# Redesigning a nanobody against an Amycolatopsis lipoyl-binding domain-containing protein

Target sequence, possibly one domain of the full protein: MESGIRVSVESAEPALAGTVVCVVRCLGGPVSVGDVFELATLEHDADAPIDLRVTSIQRYDHAVDSLEPPHTAKLELKGQGMSLLARARELRGSAGAGHAGFCRWSGS

Starting nanobody (VHH): QVQLQESGGGLVQPGGSLRLSCAASGTTSRIYGGGWYRQAPGKERELVASILRDGEAAYAESVEGRFTISRDNVKNTLYLQMNSLKPEDTAMYYCRDRQTGSWGQGTQVTVSS

Structure prediction before any mutation:
């Protein structure tokens, strides 16, 4: 069953002014600007709670609105848990039912 | 509009238990995923537990093994079961609605030795 958004973390740069930039690969998505990651899997397979919102997505110096598997991008993230990102292998979230491969309904 | 109401806090002795509730109300309110936070006097607010839509949960190291987050989709309510409470768990506890980013008013937990 679809479970939301999921990315692997290739690298993270320390936060400046309350943000962190991560190079990620999308494993489950799409991941959209405004989506929130709620759980991080750390380097020893321990899970940690996070509350990190995607504030921008960049591919090849190009801002995009969404990221789909299996593509990579730089994500800018803001919120609780930024200090954990240096140890994170994966980030997961429950962002809406707008998963890749589903039919979109008319907007409400 | 979405309103969040935390409840279940109080004064307990070390080793005691409390169950916090976070009820969402409003015309279209739902708690898909969510989290519990706490803020002790003089400290920054910290995230203590998260739960994903599928029910998978994670905990801060300081509370793992003692706290359990859960959700009742019928009641649209998020819970935090807190066992083996310690004085350092004393804080104002908040839930946050992830979709709107809204906070509740909080519920005080005081663990007095």
């Amino acid at each position: 069953m679809e479970s939301g958004i999921r990315v692997s973390v290739e690298s993270a740069e320390p936060a400046l002014a309350g943000t962190v930039v991560c190079v990620v690969r999308c494993l489950g998505g799409p991941v959209s600007v405004g989506d929130v990651f709620e759980l991080a899997t750390l380097e020893h397979d321990a899970d940690a709670p996070i509350d990190l919102r995607v504030t921008s997505i960049q591919r090849y110096d190009h801002a995009v609105d969404s990221l789909e598997p299996p593509h990579t991008a730089k994500l800018e993230l803001k919120g609780q848990g930024m200090s954990l990102l240096a140890r994170a292998r994966e980030l997961r979230g429950s962002a809406g039912a707008g998963h890749a491969g589903f039919c979109r309904w008319s907007g409400s | 509009q979405v309103q969040l109401q935390e409840s279940g806090g109080g004064l307990v002795q070390p080793g005691g238990s409390l169950r916090l509730s976070c009820a969402a109300s409003g015309t279209t309110s739902r708690i898909y995923g969510g989290g519990w936070y706490r803020q002790a006097p003089g400290k920054e607010r910290e995230l203590v537990a998260s739960i994903l839509r599928d029910g998978e949960a994670a905990y801060a190291e300081s509370v793992e093994g003692r706290f359990t987050i859960s959700r009742d989709n019928v009641k649209n309510t998020l819970y935090l079961q807190m066992n083996s409470l310690k004085p350092e768990d004393t804080a104002m506890y908040y839930c946050r609605d992830r979709q709107t980013g809204s906070w509740g008013q909080g519920t005080q937990v005081t663990v007095s030795s």

The site lies mostly on target strands. It mixes acidic residues (E38, D47, D51) with nonpolar ones (V36, L39, P49) and the basic R92. The nanobody meets it with CDR2, the CDR3 arginines R96 and R98, and framework residues Y37, R45 and L47. Numbering is sequential along each chain and follows no antibody scheme.

All structures and outcomes here are computed, with each effect judged from a predicted interface rather than an experiment. Every design is compared with the baseline, the best one so far.

## D54S/E56R

With D54S/E56R, predicted affinity rises sharply. Both original CDR2 acids form salt bridges with target R92, but E56 also sits close to the like charge of target D47. The new R56 pairs with D47, hydrogen-bonds to target T41 and lies against L39 and R92, while S54 only grazes target E2.

These contacts seem to outweigh the lost bridges and the two arginines' proximity, though neither change is tested alone. This becomes the baseline.

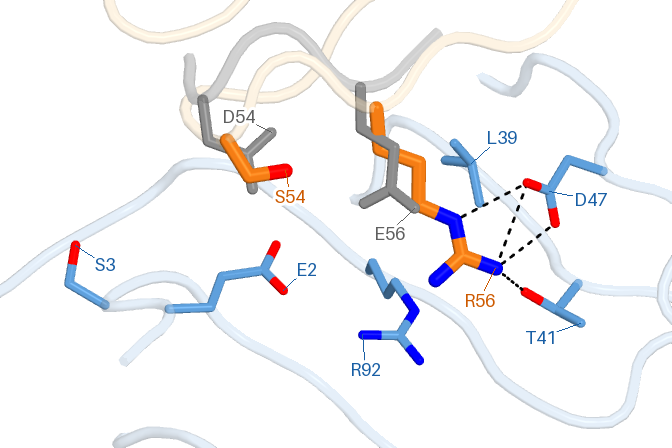
D54S and E56R near target E2, T41, D47 and R92, with old side chains gray, new ones orange and target residues blue. Only one of the repeated predictions is pictured each time, with dashes for its possible hydrogen bonds; a bond that most other predictions lack is treated as absent in the text.

## L52Q/D97E/T100Q

L52Q/D97E/T100Q scores far below the baseline, with no reliable placement on the target. Binder L52 had nestled against target E38, L39, R92 and G93, whereas binder D97 and T100 made little or no contact. Putting a polar amide in that well-contacted position is a plausible cause, but the three changes cannot be separated.

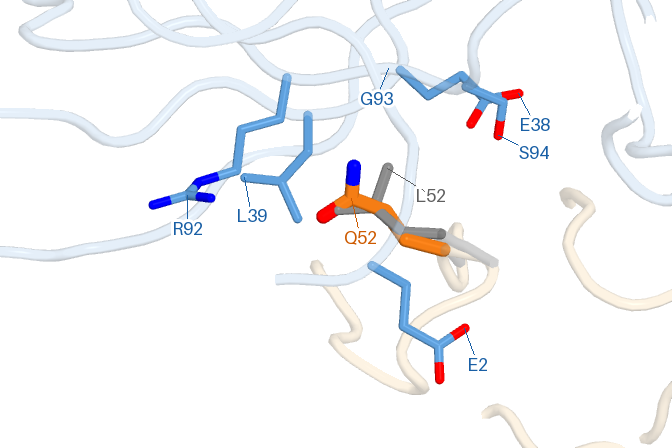
L52Q among target E38, L39, R92 and G93.

## R53H/A58F/R98L

The modelled interface deteriorates badly with R53H/A58F/R98L, and the binding mode becomes uncertain. Leucine cannot keep the salt bridges from binder R98 to target E38 and D51. Phenylalanine may crowd the spot where binder A58 meets target L39, D47, A48 and P49, and histidine may lose R53's hydrogen bond to target S3. Any of these could contribute.

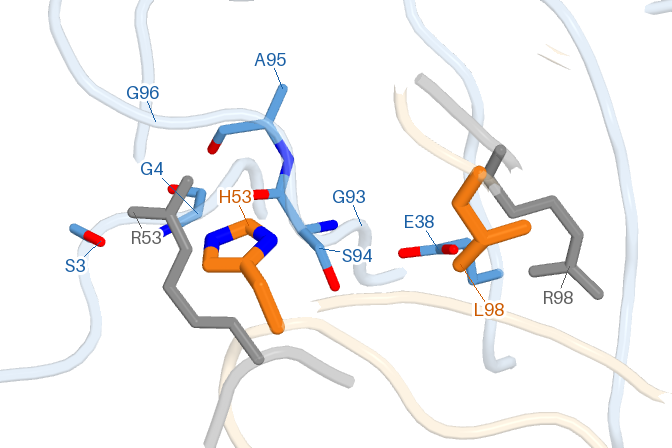
R98L and R53H laid onto the earlier design's pose, with target S3, E38 and S94.

## R53S/A57L/T100S

R53S/A57L/T100S is predicted to bind much worse and has no dependable docked structure. Binder R53 had hydrogen-bonded to target S3 and, through its own backbone, to S94. Binder A57 and T100 only skimmed the surface. Serine gives up reach at 53 and leucine adds bulk at 57, but the contacts do not identify a cause.

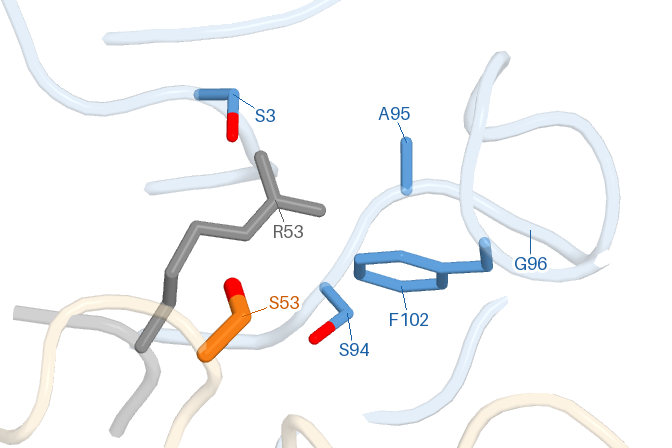
R53S near target S3, S94 and A95.

## S29T/R30N

S29T/R30N leaves predicted affinity about where it was. Neither CDR1 residue had a steady contact. T29 now rests against target F102, while N30 stays unengaged. The added contact brings no clear benefit, and the baseline stays.

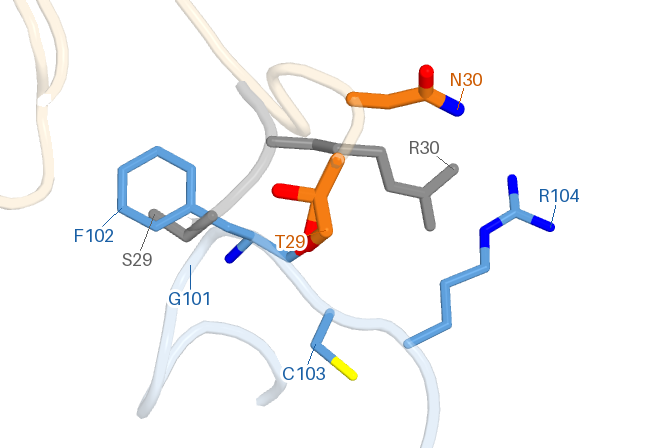
S29T and R30N near target F102 and C103, with the old binder laid onto the new pose.

## S29T/A58G

This pair, S29T/A58G, scores level with the baseline. T29 finds no steady partner here. Without its methyl group, binder position 58 only brushes target L39, D47, A48 and P49, but neighboring Y59 gains a backbone-to-backbone hydrogen bond with target D47. The gain may offset the looser fit. Neither change is kept.

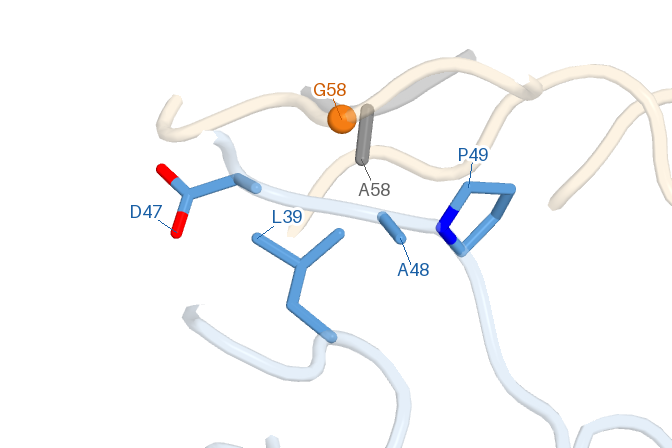
A58G beside target L39, D47, A48 and P49.

## Y59W/R96H/Q99L

Predicted affinity falls steeply with Y59W/R96H/Q99L, and the nanobody has no well-defined position. Binder Y59 and Q99 had only glancing contacts, while R96 formed a salt bridge with target D51. Histidine is shorter and usually neutral, so it probably loses that bridge. The larger ring at 59 or the nonpolar residue at 99 could also be responsible.

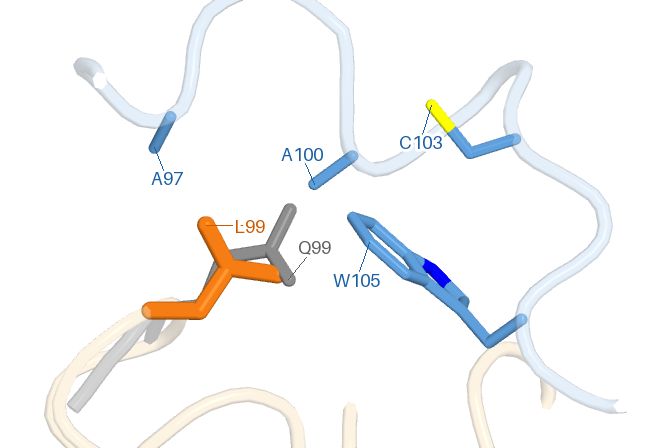
Q99L near target A100, C103 and W105.

## S50D/T100S

S50D/T100S is predicted to bind far worse, with no trustworthy model of the complex. Binder S50 had hydrogen-bonded to the backbone of target E38 and touched P49. Aspartate cannot donate a hydrogen bond as the hydroxyl can, and it brings negative charge toward E38. That seems likelier to matter than trimming binder T100, which only grazed target C103.

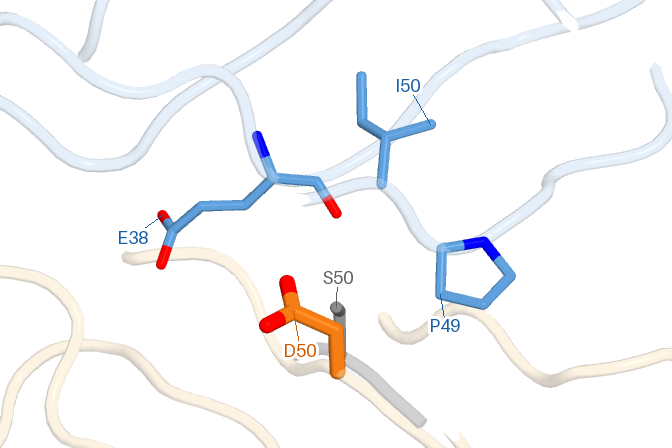
S50D laid onto the earlier design's pose, beside target E38, P49 and I50.

## T28I/R30N/R53L

The modelled interface improves with T28I/R30N/R53L. Binder positions 28 and 30 make no steady contact before or after. L53 gives up the hydrogen bond to target S3, keeps its backbone bond to S94 and now presses against that residue too. In CDR1, Y32 settles onto target V36 and E38, and G33 gains a backbone hydrogen bond to E38.

Arginine is therefore dispensable at 53. The closer CDR1 fit may explain the gain, though no single change can claim it. All three carry forward.

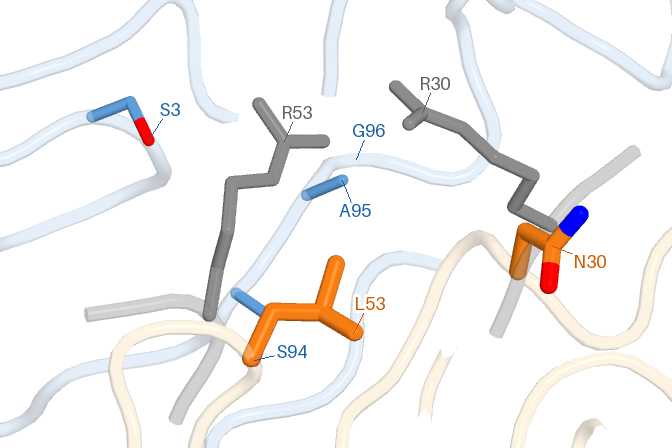
R53L and R30N, with target S3, S94, A95 and G96.

## I31L/S54V/R96H

I31L/S54V/R96H scores well below the new baseline, and its placement is unreliable. Binder I31 had leaned on target A95, S54 had skimmed E2, and R96 had paired with D51. R96H has now appeared in two sharp drops, but always with other changes, so its role remains unsettled.

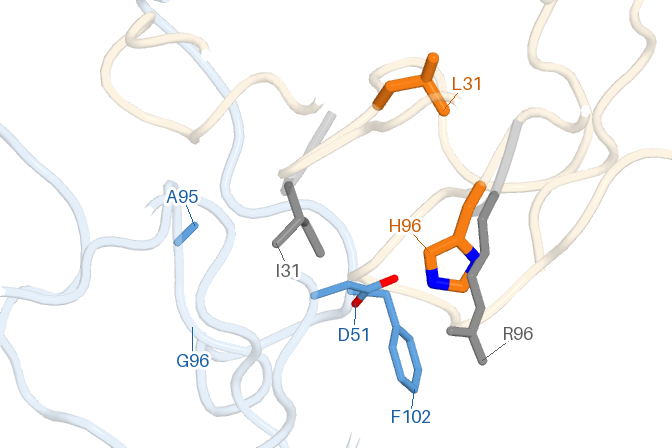
I31L and R96H laid onto the earlier design's pose, with target D51, A95 and G96.

## L52I/R96T

With L52I/R96T, predicted affinity drops heavily. The nanobody shifts on the target. I52 keeps contact with target E38 and R92 but loses L39 and G93, and T96 has no steady partner in place of D51. The recently gained contacts of binder Y32 and G33 also disappear.

Isoleucine branches closer to the backbone than leucine, so shape may matter at 52 as well as hydrophobicity. The simultaneous loss of the salt bridge clouds that reading.

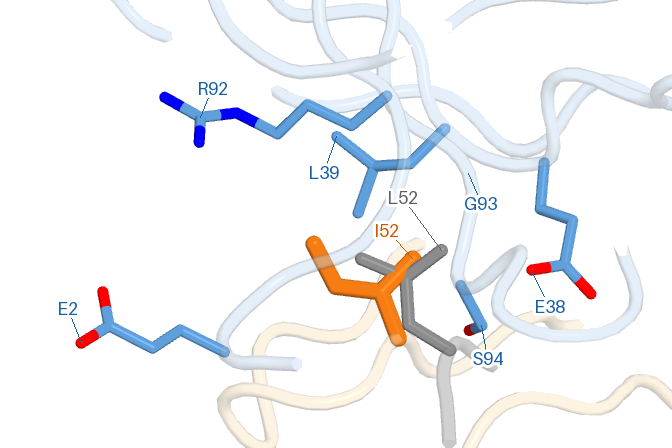
L52I among target E38, L39, R92 and G93.

## I31K/Y59H

I31K/Y59H is predicted to bind better, although both new residues make only light contact. K31 brushes target S94, A95 and G96, where isoleucine had rested on A95. H59 grazes target P49, where tyrosine had grazed D47 as well.

Nearby, binder Y32 gains a hydrogen bond to the backbone of target V36, while G33 loses a backbone bond to target S94. A small CDR1 adjustment may help, but the contacts do not clearly explain the gain. This is the new baseline.

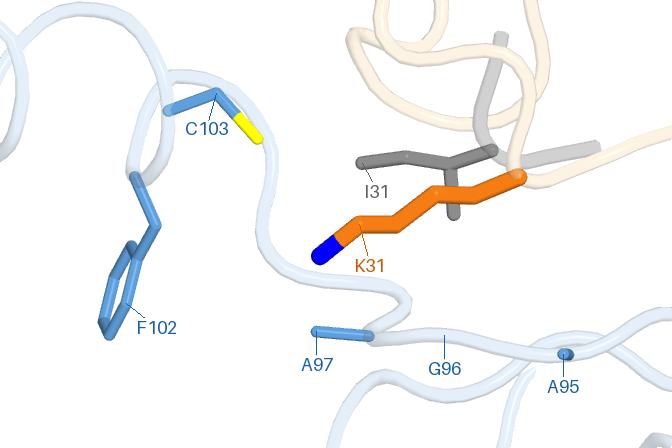
I31K near target A95, G96 and A97.

## R56Y/R98T

R56Y/R98T makes the modelled interface deteriorate markedly. Y56 still touches target L39 and hydrogen-bonds to D47, but the salt bridge and the bond to T41 are gone. T98 touches only target V36, where arginine had bridged E38 and D51 and bonded to the I50 backbone.

Binder Y32 gains a hydrogen bond to target D35, but G34 and R45 lose backbone bonds and L52 loses contact with target L39. Removing two positive charges from an acidic site probably drives the loss, in unknown shares.

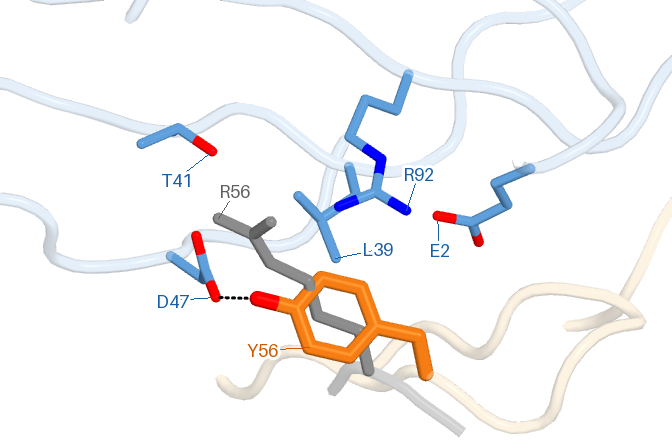
R56Y with target L39, T41, D47 and R92.

## S50D/L52E

Predicted affinity plunges with S50D/L52E, and no convincing binding mode emerges. The changes replace a hydroxyl bonded to the target E38 backbone and a leucine lying against E38, L39, R92 and G93. Although target R92 could pair with an acid, two new carboxylates near E38 probably face repulsion and a cost for shedding water.

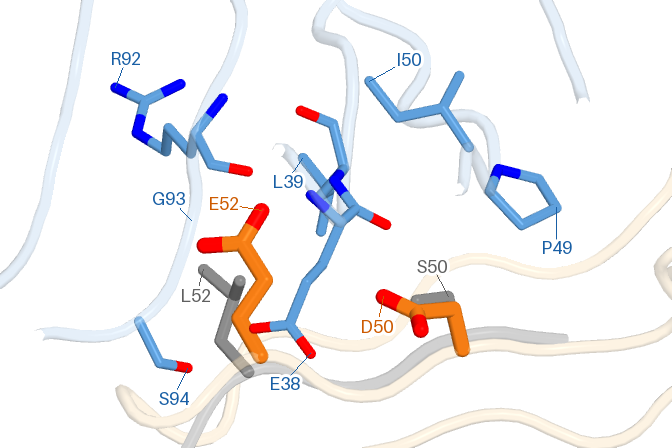
S50D and L52E laid onto the earlier design's pose, with target E38, L39, P49 and R92.

## A57N/R96P

A57N/R96P scores about the same as the baseline. N57 skims target L39 and D47, much as alanine did. P96 loses the salt bridge to target D51. Binder Y37 gains contact with target Q80, while Y32 and R45 lose hydrogen bonds to target V36 and Q80, respectively.

The R96 bridge is thus not essential in this model, perhaps because binder Y37 and R98 also engage D51. Its loss alone is a doubtful explanation for the earlier drops. The baseline stays.

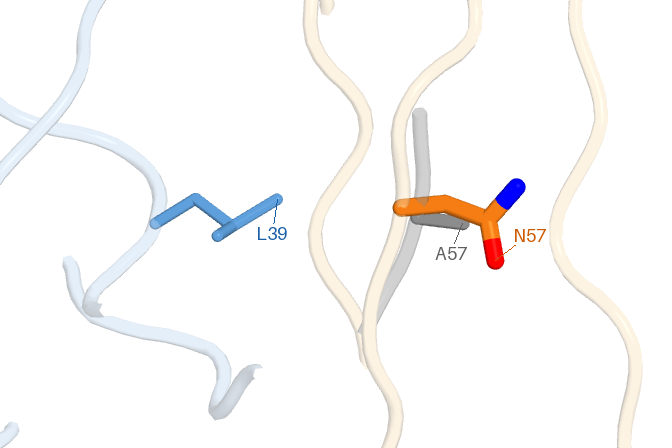
A57N beside target L39.

## G33D/L52S

G33D/L52S is predicted to bind much worse, leaving the nanobody's position uncertain. Binder G33 had made a backbone hydrogen bond to target E38, so aspartate adds bulk and like charge at close range. Serine at 52 removes most of the side chain that met target E38, L39, R92 and G93. Either could undo the fit.

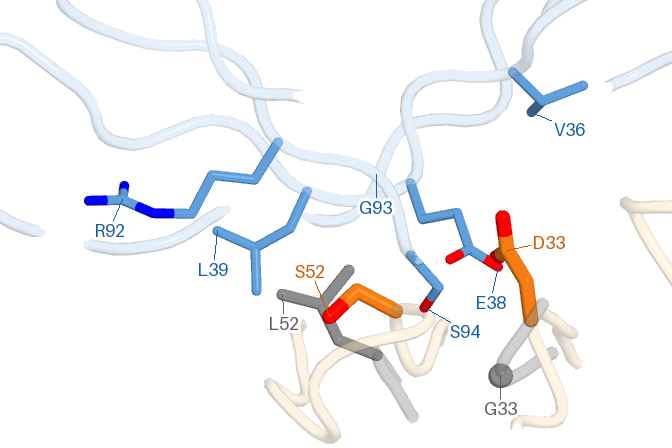
G33D and L52S laid onto the earlier design's pose, with target V36, E38, L39 and R92.

## The best design and what the target favors

The best design carries T28I/R30N/I31K/R53L/D54S/E56R/Y59H. It is predicted to bind far better than the starting nanobody, and its modelled interface is a confident one.

Final sequence: QVQLQESGGGLVQPGGSLRLSCAASGTISNKYGGGWYRQAPGKERELVASILLSGRAAHAESVEGRFTISRDNVKNTLYLQMNSLKPEDTAMYYCRDRQTGSWGQGTQVTVSS

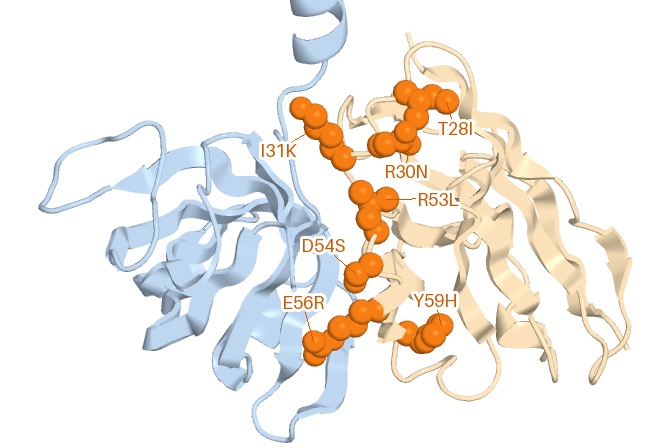
The final complex, with the target pale blue, the binder pale orange and side chains that differ from the start as orange spheres.

The predictions favor long, positive side chains at binder positions 56 and 98. R56 reaches target D47 and T41, and R98 spans E38 and D51. Binder R96 also pairs with D51 but appears less critical.

Between these charges, the models favor leucine at binder position 52, against target E38, L39, R92 and G93. Every design replacing it scores far lower, though each carries other changes. Position 50 suits a small hydrogen-bond donor, and 58 appears to suit alanine or glycine. Leucine fits at 53, where the backbone bonds to target S94.

In CDR1, the favored arrangement has Y32 against target V36 and E38, with G33 and G34 offering backbone hydrogen bonds to E38. Framework Y37, R45 and L47 complete the interface around target P49, I50, D51 and Q80, though none is varied here.

With the caution that changes always come in groups, the predictions argue against acids near target E38 (binder positions 33, 50 and 52), a large ring at 58, and giving up the positive charges at 56 and 98.